# Mutating a nanobody against Legionella AcpXL

The target was the acyl carrier protein AcpXL from Legionella: MKSNSSNTEIYEKLIGVISKSLHIDQMQVKPNTNLNYDLGVSSMQLTELVCDIEDEFHCTLSDESLASIQTVQDLANSIISGQKNTH

The starting nanobody, numbered sequentially along its chain: QVQLVESGGGLVQAGGSLRLSCAASGYTFDRYVIGWFRQAPGKEREGVAAMRGDGSIKLYADSVKGRFTISRDKGKNTVYLQMDSLKPEDTATYYCAAGERGNHDPRDIHWGQGTQVTVSS

Here is the predicted structure of the unmutated complex.
Amino acid sequence: MKSNSSNTEIYEKLIGVISKSLHIDQMQVKPNTNLNYDLGVSSMQLTELVCDIEDEFHCTLSDESLASIQTVQDLANSIISGQKNTH
Amino acid sequence: QVQLVESGGGLVQAGGSLRLSCAASGYTFDRYVIGWFRQAPGKEREGVAAMRGDGSIKLYADSVKGRFTISRDKGKNTVYLQMDSLKPEDTATYYCAAGERGNHDPRDIHWGQGTQVTVSS
Repeated sequence: MKSNSSNTEIYEKLIGVISKSLHIDQMQVKPNTNLNYDLGVSSMQLTELVCDIEDEFHCTLSDESLASIQTVQDLANSIISGQKNTH
Repeated sequence: QVQLVESGGGLVQAGGSLRLSCAASGYTFDRYVIGWFRQAPGKEREGVAAMRGDGSIKLYADSVKGRFTISRDKGKNTVYLQMDSLKPEDTATYYCAAGERGNHDPRDIHWGQGTQVTVSS
């Protein structure tokens, strides 16, 4: 699950989804970027982004993961946990 | 056209509770993300809570986590914001908002006219 190619592919795709959903430059998006503090993402924009993520990655993010999302890395971790085929 | 009407605002003592309602007409919520925003005088409008219209995704601003709960009535086009443990800094005009899923243009978001919440110390 934690191989470089798997994590890299998830991360690169996630950055694309974030950039498209929030209308921001991909260069503004780093693993430790805080969605609220650094990008100004509202709870509504984050909910919209999660919807896009679930559609693009064909996954369901757990309630526990959703409650703790703060950074781009948190989103990536949630996607990894949410994909049914990771076991 | 989607129309949103907030209600349930008022004056409450610190530590108290209020429940806001947002009634929608025009469309069912299934295709929307629904959110609550607030704006205090002299401050920028901020998102407070949001959920996917079917109730399956719920997200909150850090400032209200554990105190506010967004929900909907499955039989109605109504979304609620339960506000507990209210603080004076929660004083604001609260707005309901709806954006169609997949439409990320903020100009296409539907807004209510707002309801005032005042929390006295």

All structures and outcomes here were computed, and none has been tested experimentally.

## Step 1: I57V and H104N

I57V with H104N was predicted to make the binder more potent than the starting design. In CDR2, V57 kept target V50 and exchanged T47 and L66 for C51. In CDR3, H104 had contacted target S21, H23 and D52, whereas N104 hydrogen-bonded to S21 and the Q45 backbone and lay against Q45 and E48. Neither mutation could be credited alone. Both were carried forward in the reference, the best design so far.

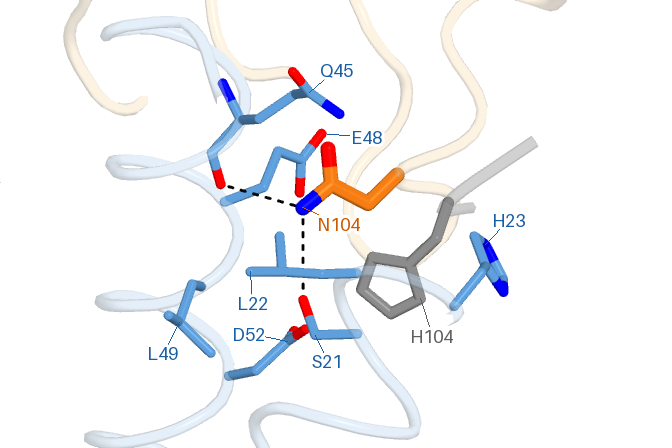
H104N near target S21, H23, Q45, E48 and D52, with the old side chain gray, the new one orange and target residues blue. Dashes in these pictures mark polar contacts in a single prediction; the text goes by what most predictions agree on, which may be fewer bonds.

## Step 2: L59I

L59I improved predicted binding. This CDR2 side chain stayed against target L46 and T47 but traded L66 for S43. Isoleucine branches closer to the backbone, which may have suited the start of this target helix. I59 joined the reference.

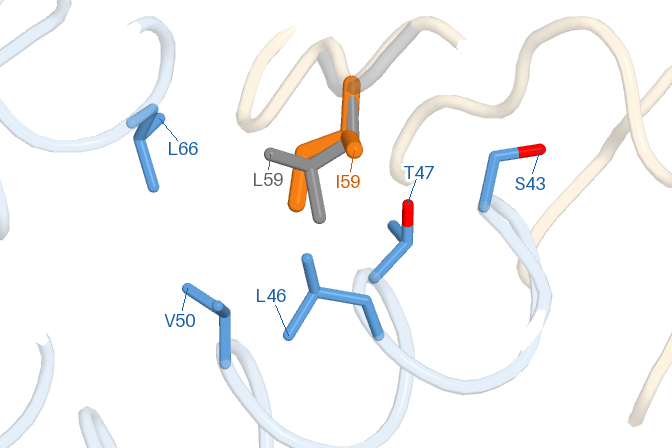
L59I with target S43, L46, T47 and L66.

## Step 3: I109M

The I109M variant was expected to bind less well than the reference. In CDR3, I109 had only grazed target M44, and methionine packed against it. However, binder N104 lost its packing on target Q45 while gaining a bond to the S21 backbone, so the closer contact may have disturbed the loop.

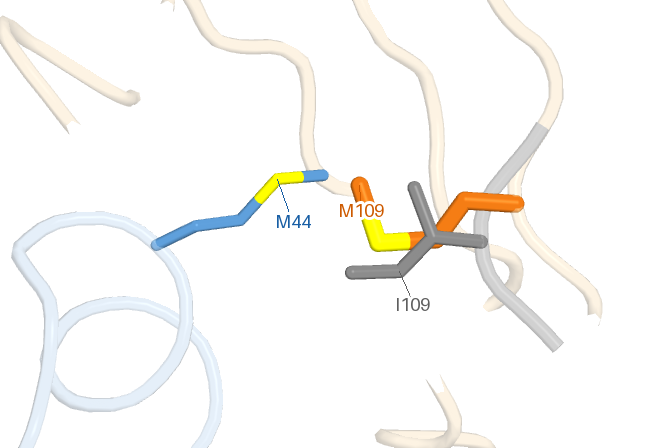
I109M beside target M44.

## Step 4: E100P

Predicted affinity fell after E100P in CDR3. Proline gave up a marginal contact with target E48. Binder R101 also lost its salt bridge to target D52, and V57 left target C51. Proline restricts the backbone and may have repositioned its neighbor in this version of the loop.

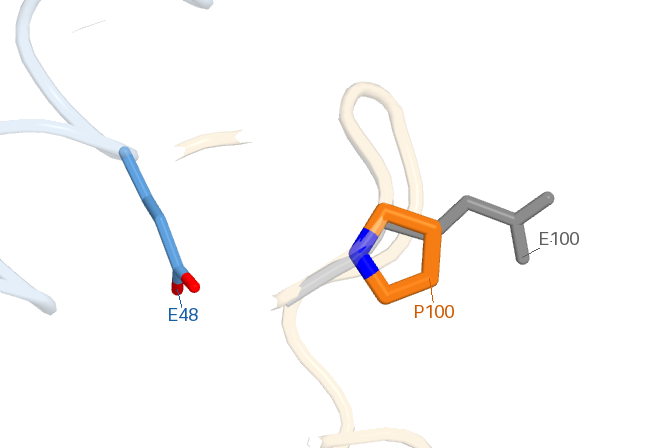
E100P near target E48.

## Step 5: R101N, N103F, N104G and I109V

R101N, N103F, N104G and I109V were predicted to leave the binder far less potent, and no reliable bound arrangement emerged. In the reference, R101 formed salt bridges with target E48, D52 and D55. Removing that charge along with the N104 amide was a plausible cause, though no mutation was isolated.

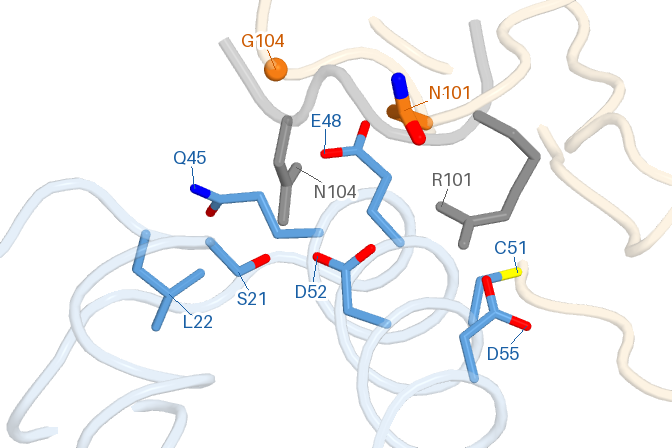
N104G and R101N with target S21, Q45, E48, D52 and D55.

## Step 6: R31S and E100P

R31S with E100P weakened modelled binding. Neither arginine nor serine at CDR1 position 31 held a lasting target contact, and P100 brushed target E48 much as glutamate had. The contacts did not explain the decline, which resembled that of E100P alone.

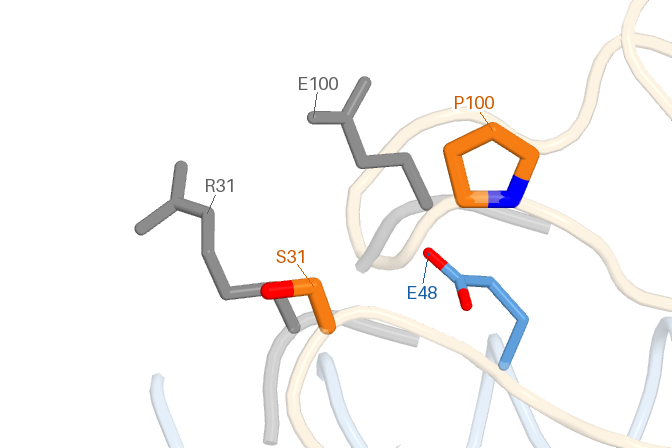
E100P and R31S with target E48.

## Step 7: G102Q

The G102Q variant was expected to be less able to bind. The CDR3 glycine had lain lightly against target E48 and D52, while glutamine just reached D55. Binder R101 lost its bridges to target E48 and D52, and N104 its packing on Q45, suggesting that a side chain here displaced the loop.

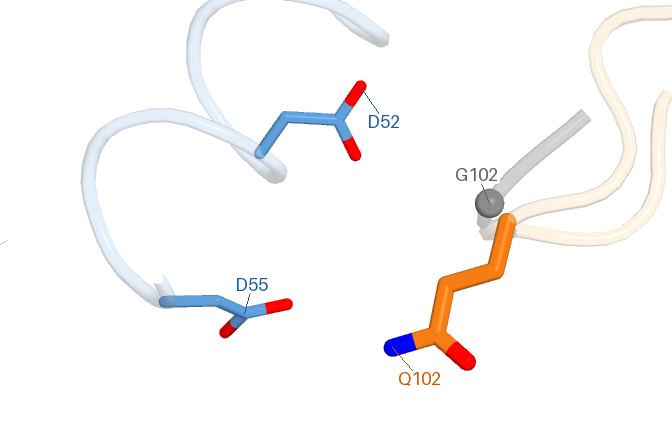
G102Q near target D52 and D55.

## Step 8: N104D

Computed affinity was reduced after N104D. Aspartate lost the hydrogen bonds to target S21 and the Q45 backbone and rested against H23 instead. Although similar in size to asparagine, it lacks the amide donor and brings a negative charge toward target E48, both likely drawbacks.

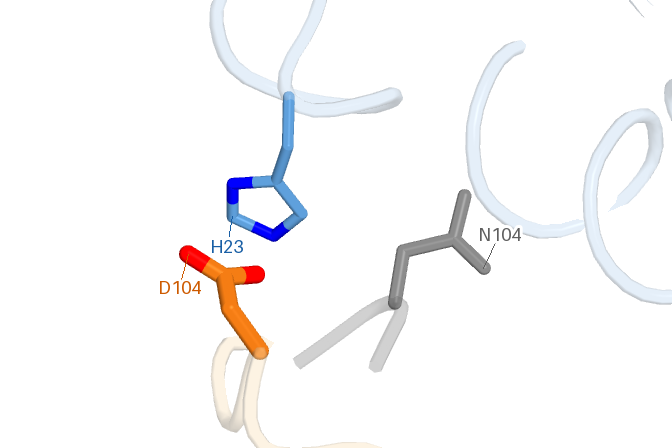
N104D near target H23, with the old binder laid onto the new pose.

## Step 9: K58L, A98Y, N104E and P106A

K58L, A98Y, N104E and P106A were predicted to render the binder much less potent, and its placement became uncertain. Binder K58, A98 and P106 had only skimmed target L66, M44 and Q45, respectively. Another acid at 104 echoed step 8, but the other mutations could also have contributed.

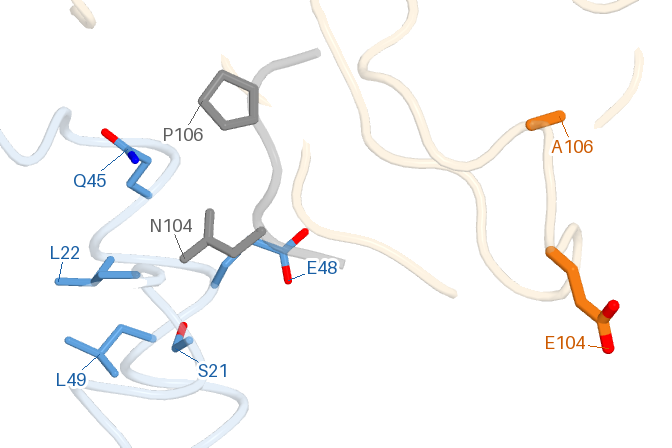
N104E and P106A laid onto the earlier design's pose, with target S21, Q45 and E48.

## Step 10: A97I, G99V, G102P and P106R

A97I, G99V, G102P and P106R sharply weakened predicted binding. I97 retained target M44 and V99 settled against E48, but P102 and R106 made no stable contact. Binder R101 lost target C51 and D55, and N104 lost its bond to S21, so CDR3 had probably shifted.

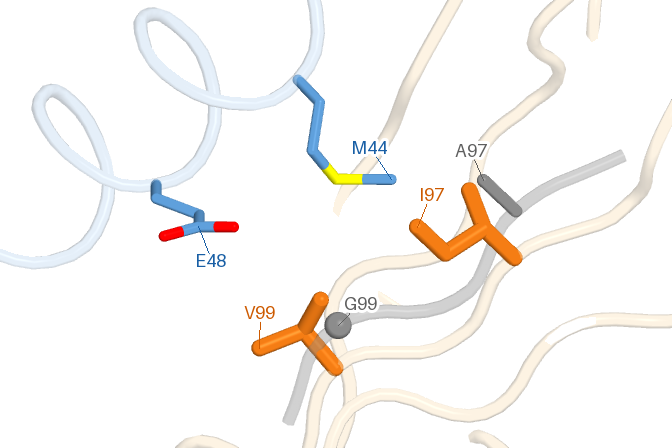
G99V and A97I with target M44 and E48.

## Step 11: K58N, E100Q, N104M and I109V

The variant carrying K58N, E100Q, N104M and I109V was expected to bind far less well, and yielded no trustworthy complex. Of the replaced residues, only N104 had made substantial contacts. Methionine could not reproduce its side-chain hydrogen bonds, a likely but unisolated cause.

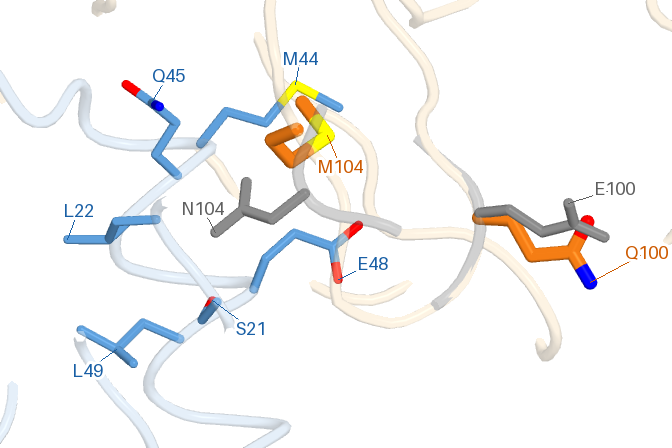
N104M and E100Q laid onto the earlier design's pose, with target S21, Q45 and E48.

## Step 12: R101Y and D105G

Predicted affinity was about unchanged after R101Y and D105G. Tyrosine lay against target E48 and C51 without arginine's salt bridges, and G105 lost a faint contact with H23. Binder R31 and R107 now paired with target D55 and E48, perhaps compensating, although N104 lost its bond to S21. The reference stayed as it was.

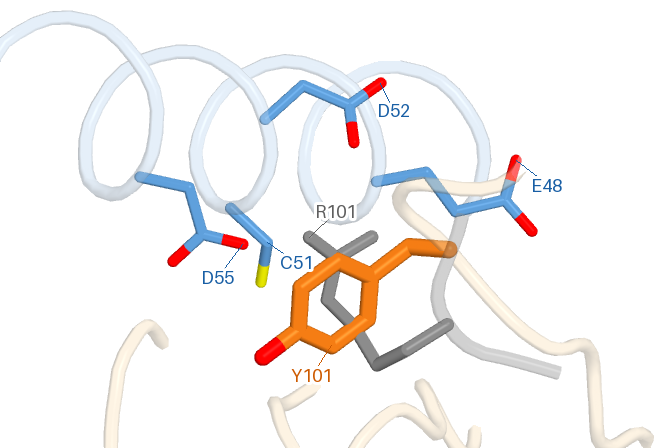
R101Y with target E48, C51, D52 and D55.

## Step 13: A97V, A98M, E100K and R101E

A97V, A98M, E100K and R101E were predicted to make the binder far less potent. V97 and M98 contacted target M44 much as the alanines had, and K100 found no steady partner. E101 kept target C51 but replaced the salt bridges with a negative charge near D55. Repulsion probably contributed, even though binder R31 paired with that aspartate.

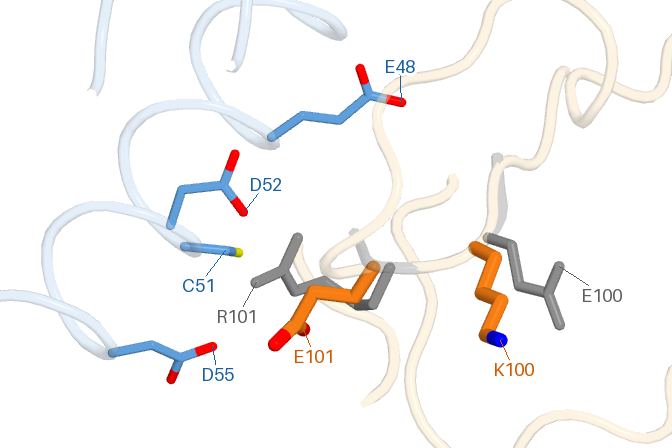
R101E and E100K with target E48, C51, D52 and D55.

## Step 14: E100A, R101K, G102S and N103L

E100A, R101K, G102S and N103L greatly weakened modelled binding, leaving no dependable pose. All four original residues had contacted target E48, most only lightly. Lysine preserved the charge at 101 but not arginine's broad hydrogen-bonding group, and serine replaced a flexible glycine. Their effects could not be separated.

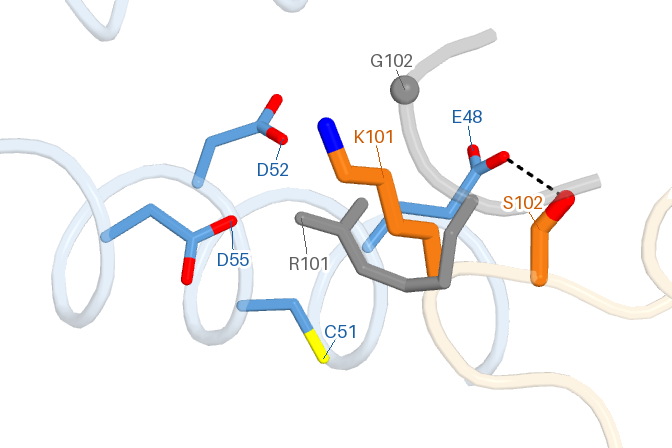
R101K and G102S with target E48, D52 and D55.

## Step 15: R52Y

The R52Y variant was expected to be much less able to bind, and could not be placed with confidence. In CDR2, R52 had lain against target C51 and formed a salt bridge with E54. A rigid, neutral ring probably suited this acidic edge worse than a flexible, positive chain.

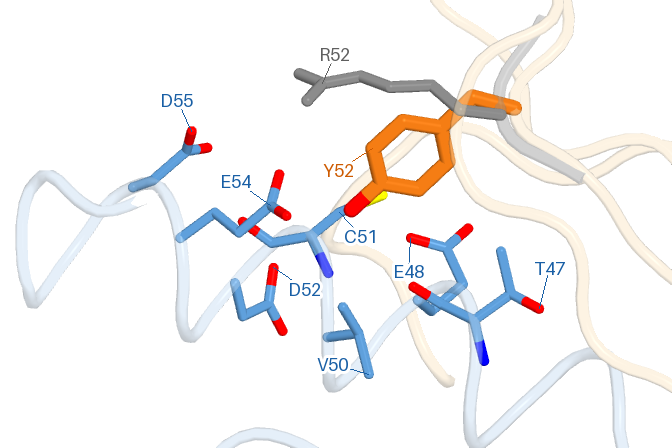
R52Y laid onto the earlier design's pose, with target C51, E54 and D55.

## Step 16: A50N, E100L, G102Q and N104V

Computed affinity dropped steeply after A50N, E100L, G102Q and N104V. N50 hydrogen-bonded to target S43 but left M44, Q102 bonded to E48 and D52, and L100 made no lasting contact. V104 lay against target M44, Q45 and E48, with a backbone bond to E48. These gains apparently did not offset losing the N104 amide bonds and R101's contacts with target E48 and C51.

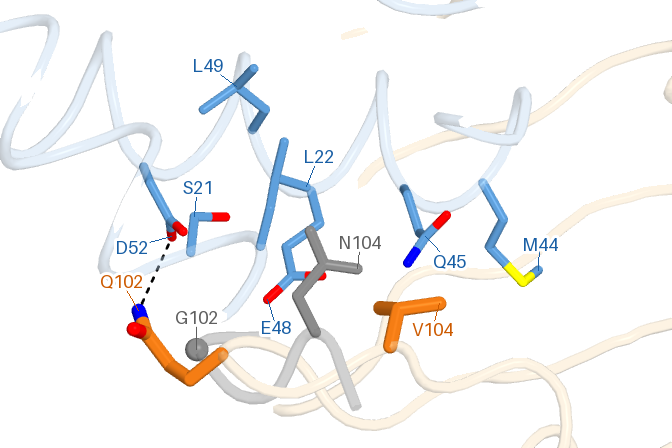
N104V and G102Q with target S21, M44, Q45, E48 and D52.

## Step 17: R52K, A98M, G99Q and E100P

R52K, A98M, G99Q and E100P were predicted to render the binder more potent. K52 kept target C51 without the E54 salt bridge, M98 only grazed M44, and P100 held no steady contact. Q99 and I109 now packed against target M44, and R101 against E48. Fuller cover of M44 may have helped, but no mutation was isolated. Proline's earlier cost evidently depended on context or was outweighed here. All four entered the reference.

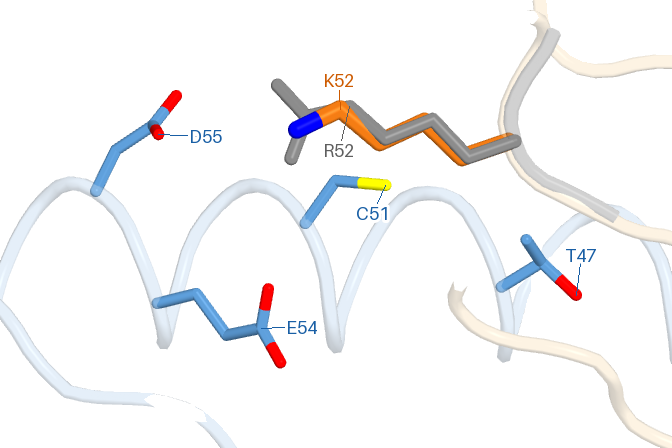
R52K with target C51, E54 and D55.

## Step 18: V57I and R101Y

V57I with R101Y markedly weakened predicted binding. I57 kept target V50 but exchanged T47 and C51 for E54, while Y101 retained only C51. Binder R31 and R107 again bridged to the target's acids, but Q99 left target M44, and the G102 and N104 bonds to target E48 and S21 disappeared. Since tyrosine had been tolerated in step 12, the cause may have been I57 or the different CDR3 context.

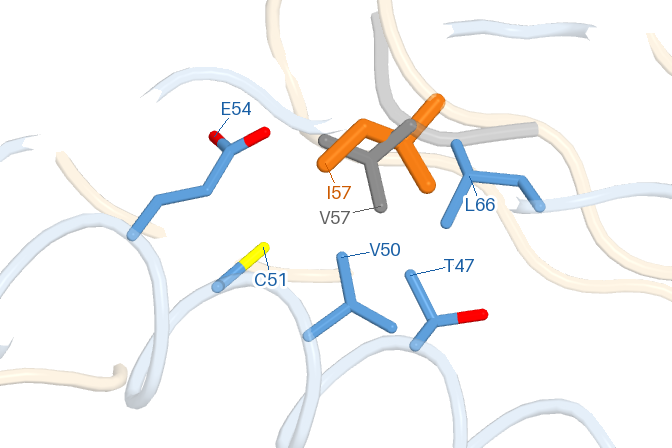
V57I with target T47, V50, C51 and E54.

## What the predictions favor against AcpXL

The best design came from step 17 and carried R52K, I57V, L59I, A98M, G99Q, E100P and H104N. It had a confidently modelled interface and was predicted to bind far better than the start.

Its sequence: QVQLVESGGGLVQAGGSLRLSCAASGYTFDRYVIGWFRQAPGKEREGVAAMKGDGSVKIYADSVKGRFTISRDKGKNTVYLQMDSLKPEDTATYYCAMQPRGNNDPRDIHWGQGTQVTVSS

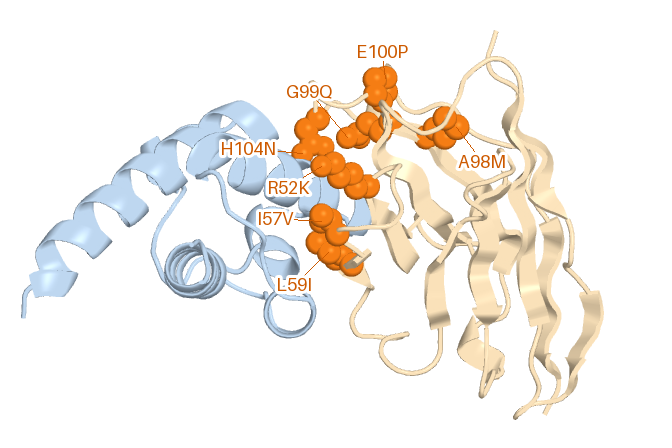
The whole final complex, with the target pale blue, the binder pale orange and side chains that differ from the start as orange spheres.

The predictions favored enclosing target M44, here with binder V33, F37, A50, A97, Q99 and I109, although lengthening residue 109 to methionine did not help. Along target S43, L46, T47, V50 and C51, they favored the compact, branched V57 and I59. Position 52 suited a flexible, positive side chain against target C51, and the E54 salt bridge was not essential.

Facing target E48, D52 and D55, the preferred residue was arginine at 101, with tyrosine tolerated in only one context. Beside it, G102 offered a backbone hydrogen bond to target E48, while the neutral amide of N104 bonded to target S21 and the Q45 backbone. Every variant that replaced G102 or N104 fared worse, though most carried other mutations too.

The predictions argued against acids at 101 or 104, tyrosine at 52, proline at 100 on its own, and new contacts gained at the expense of those made by R101 and N104.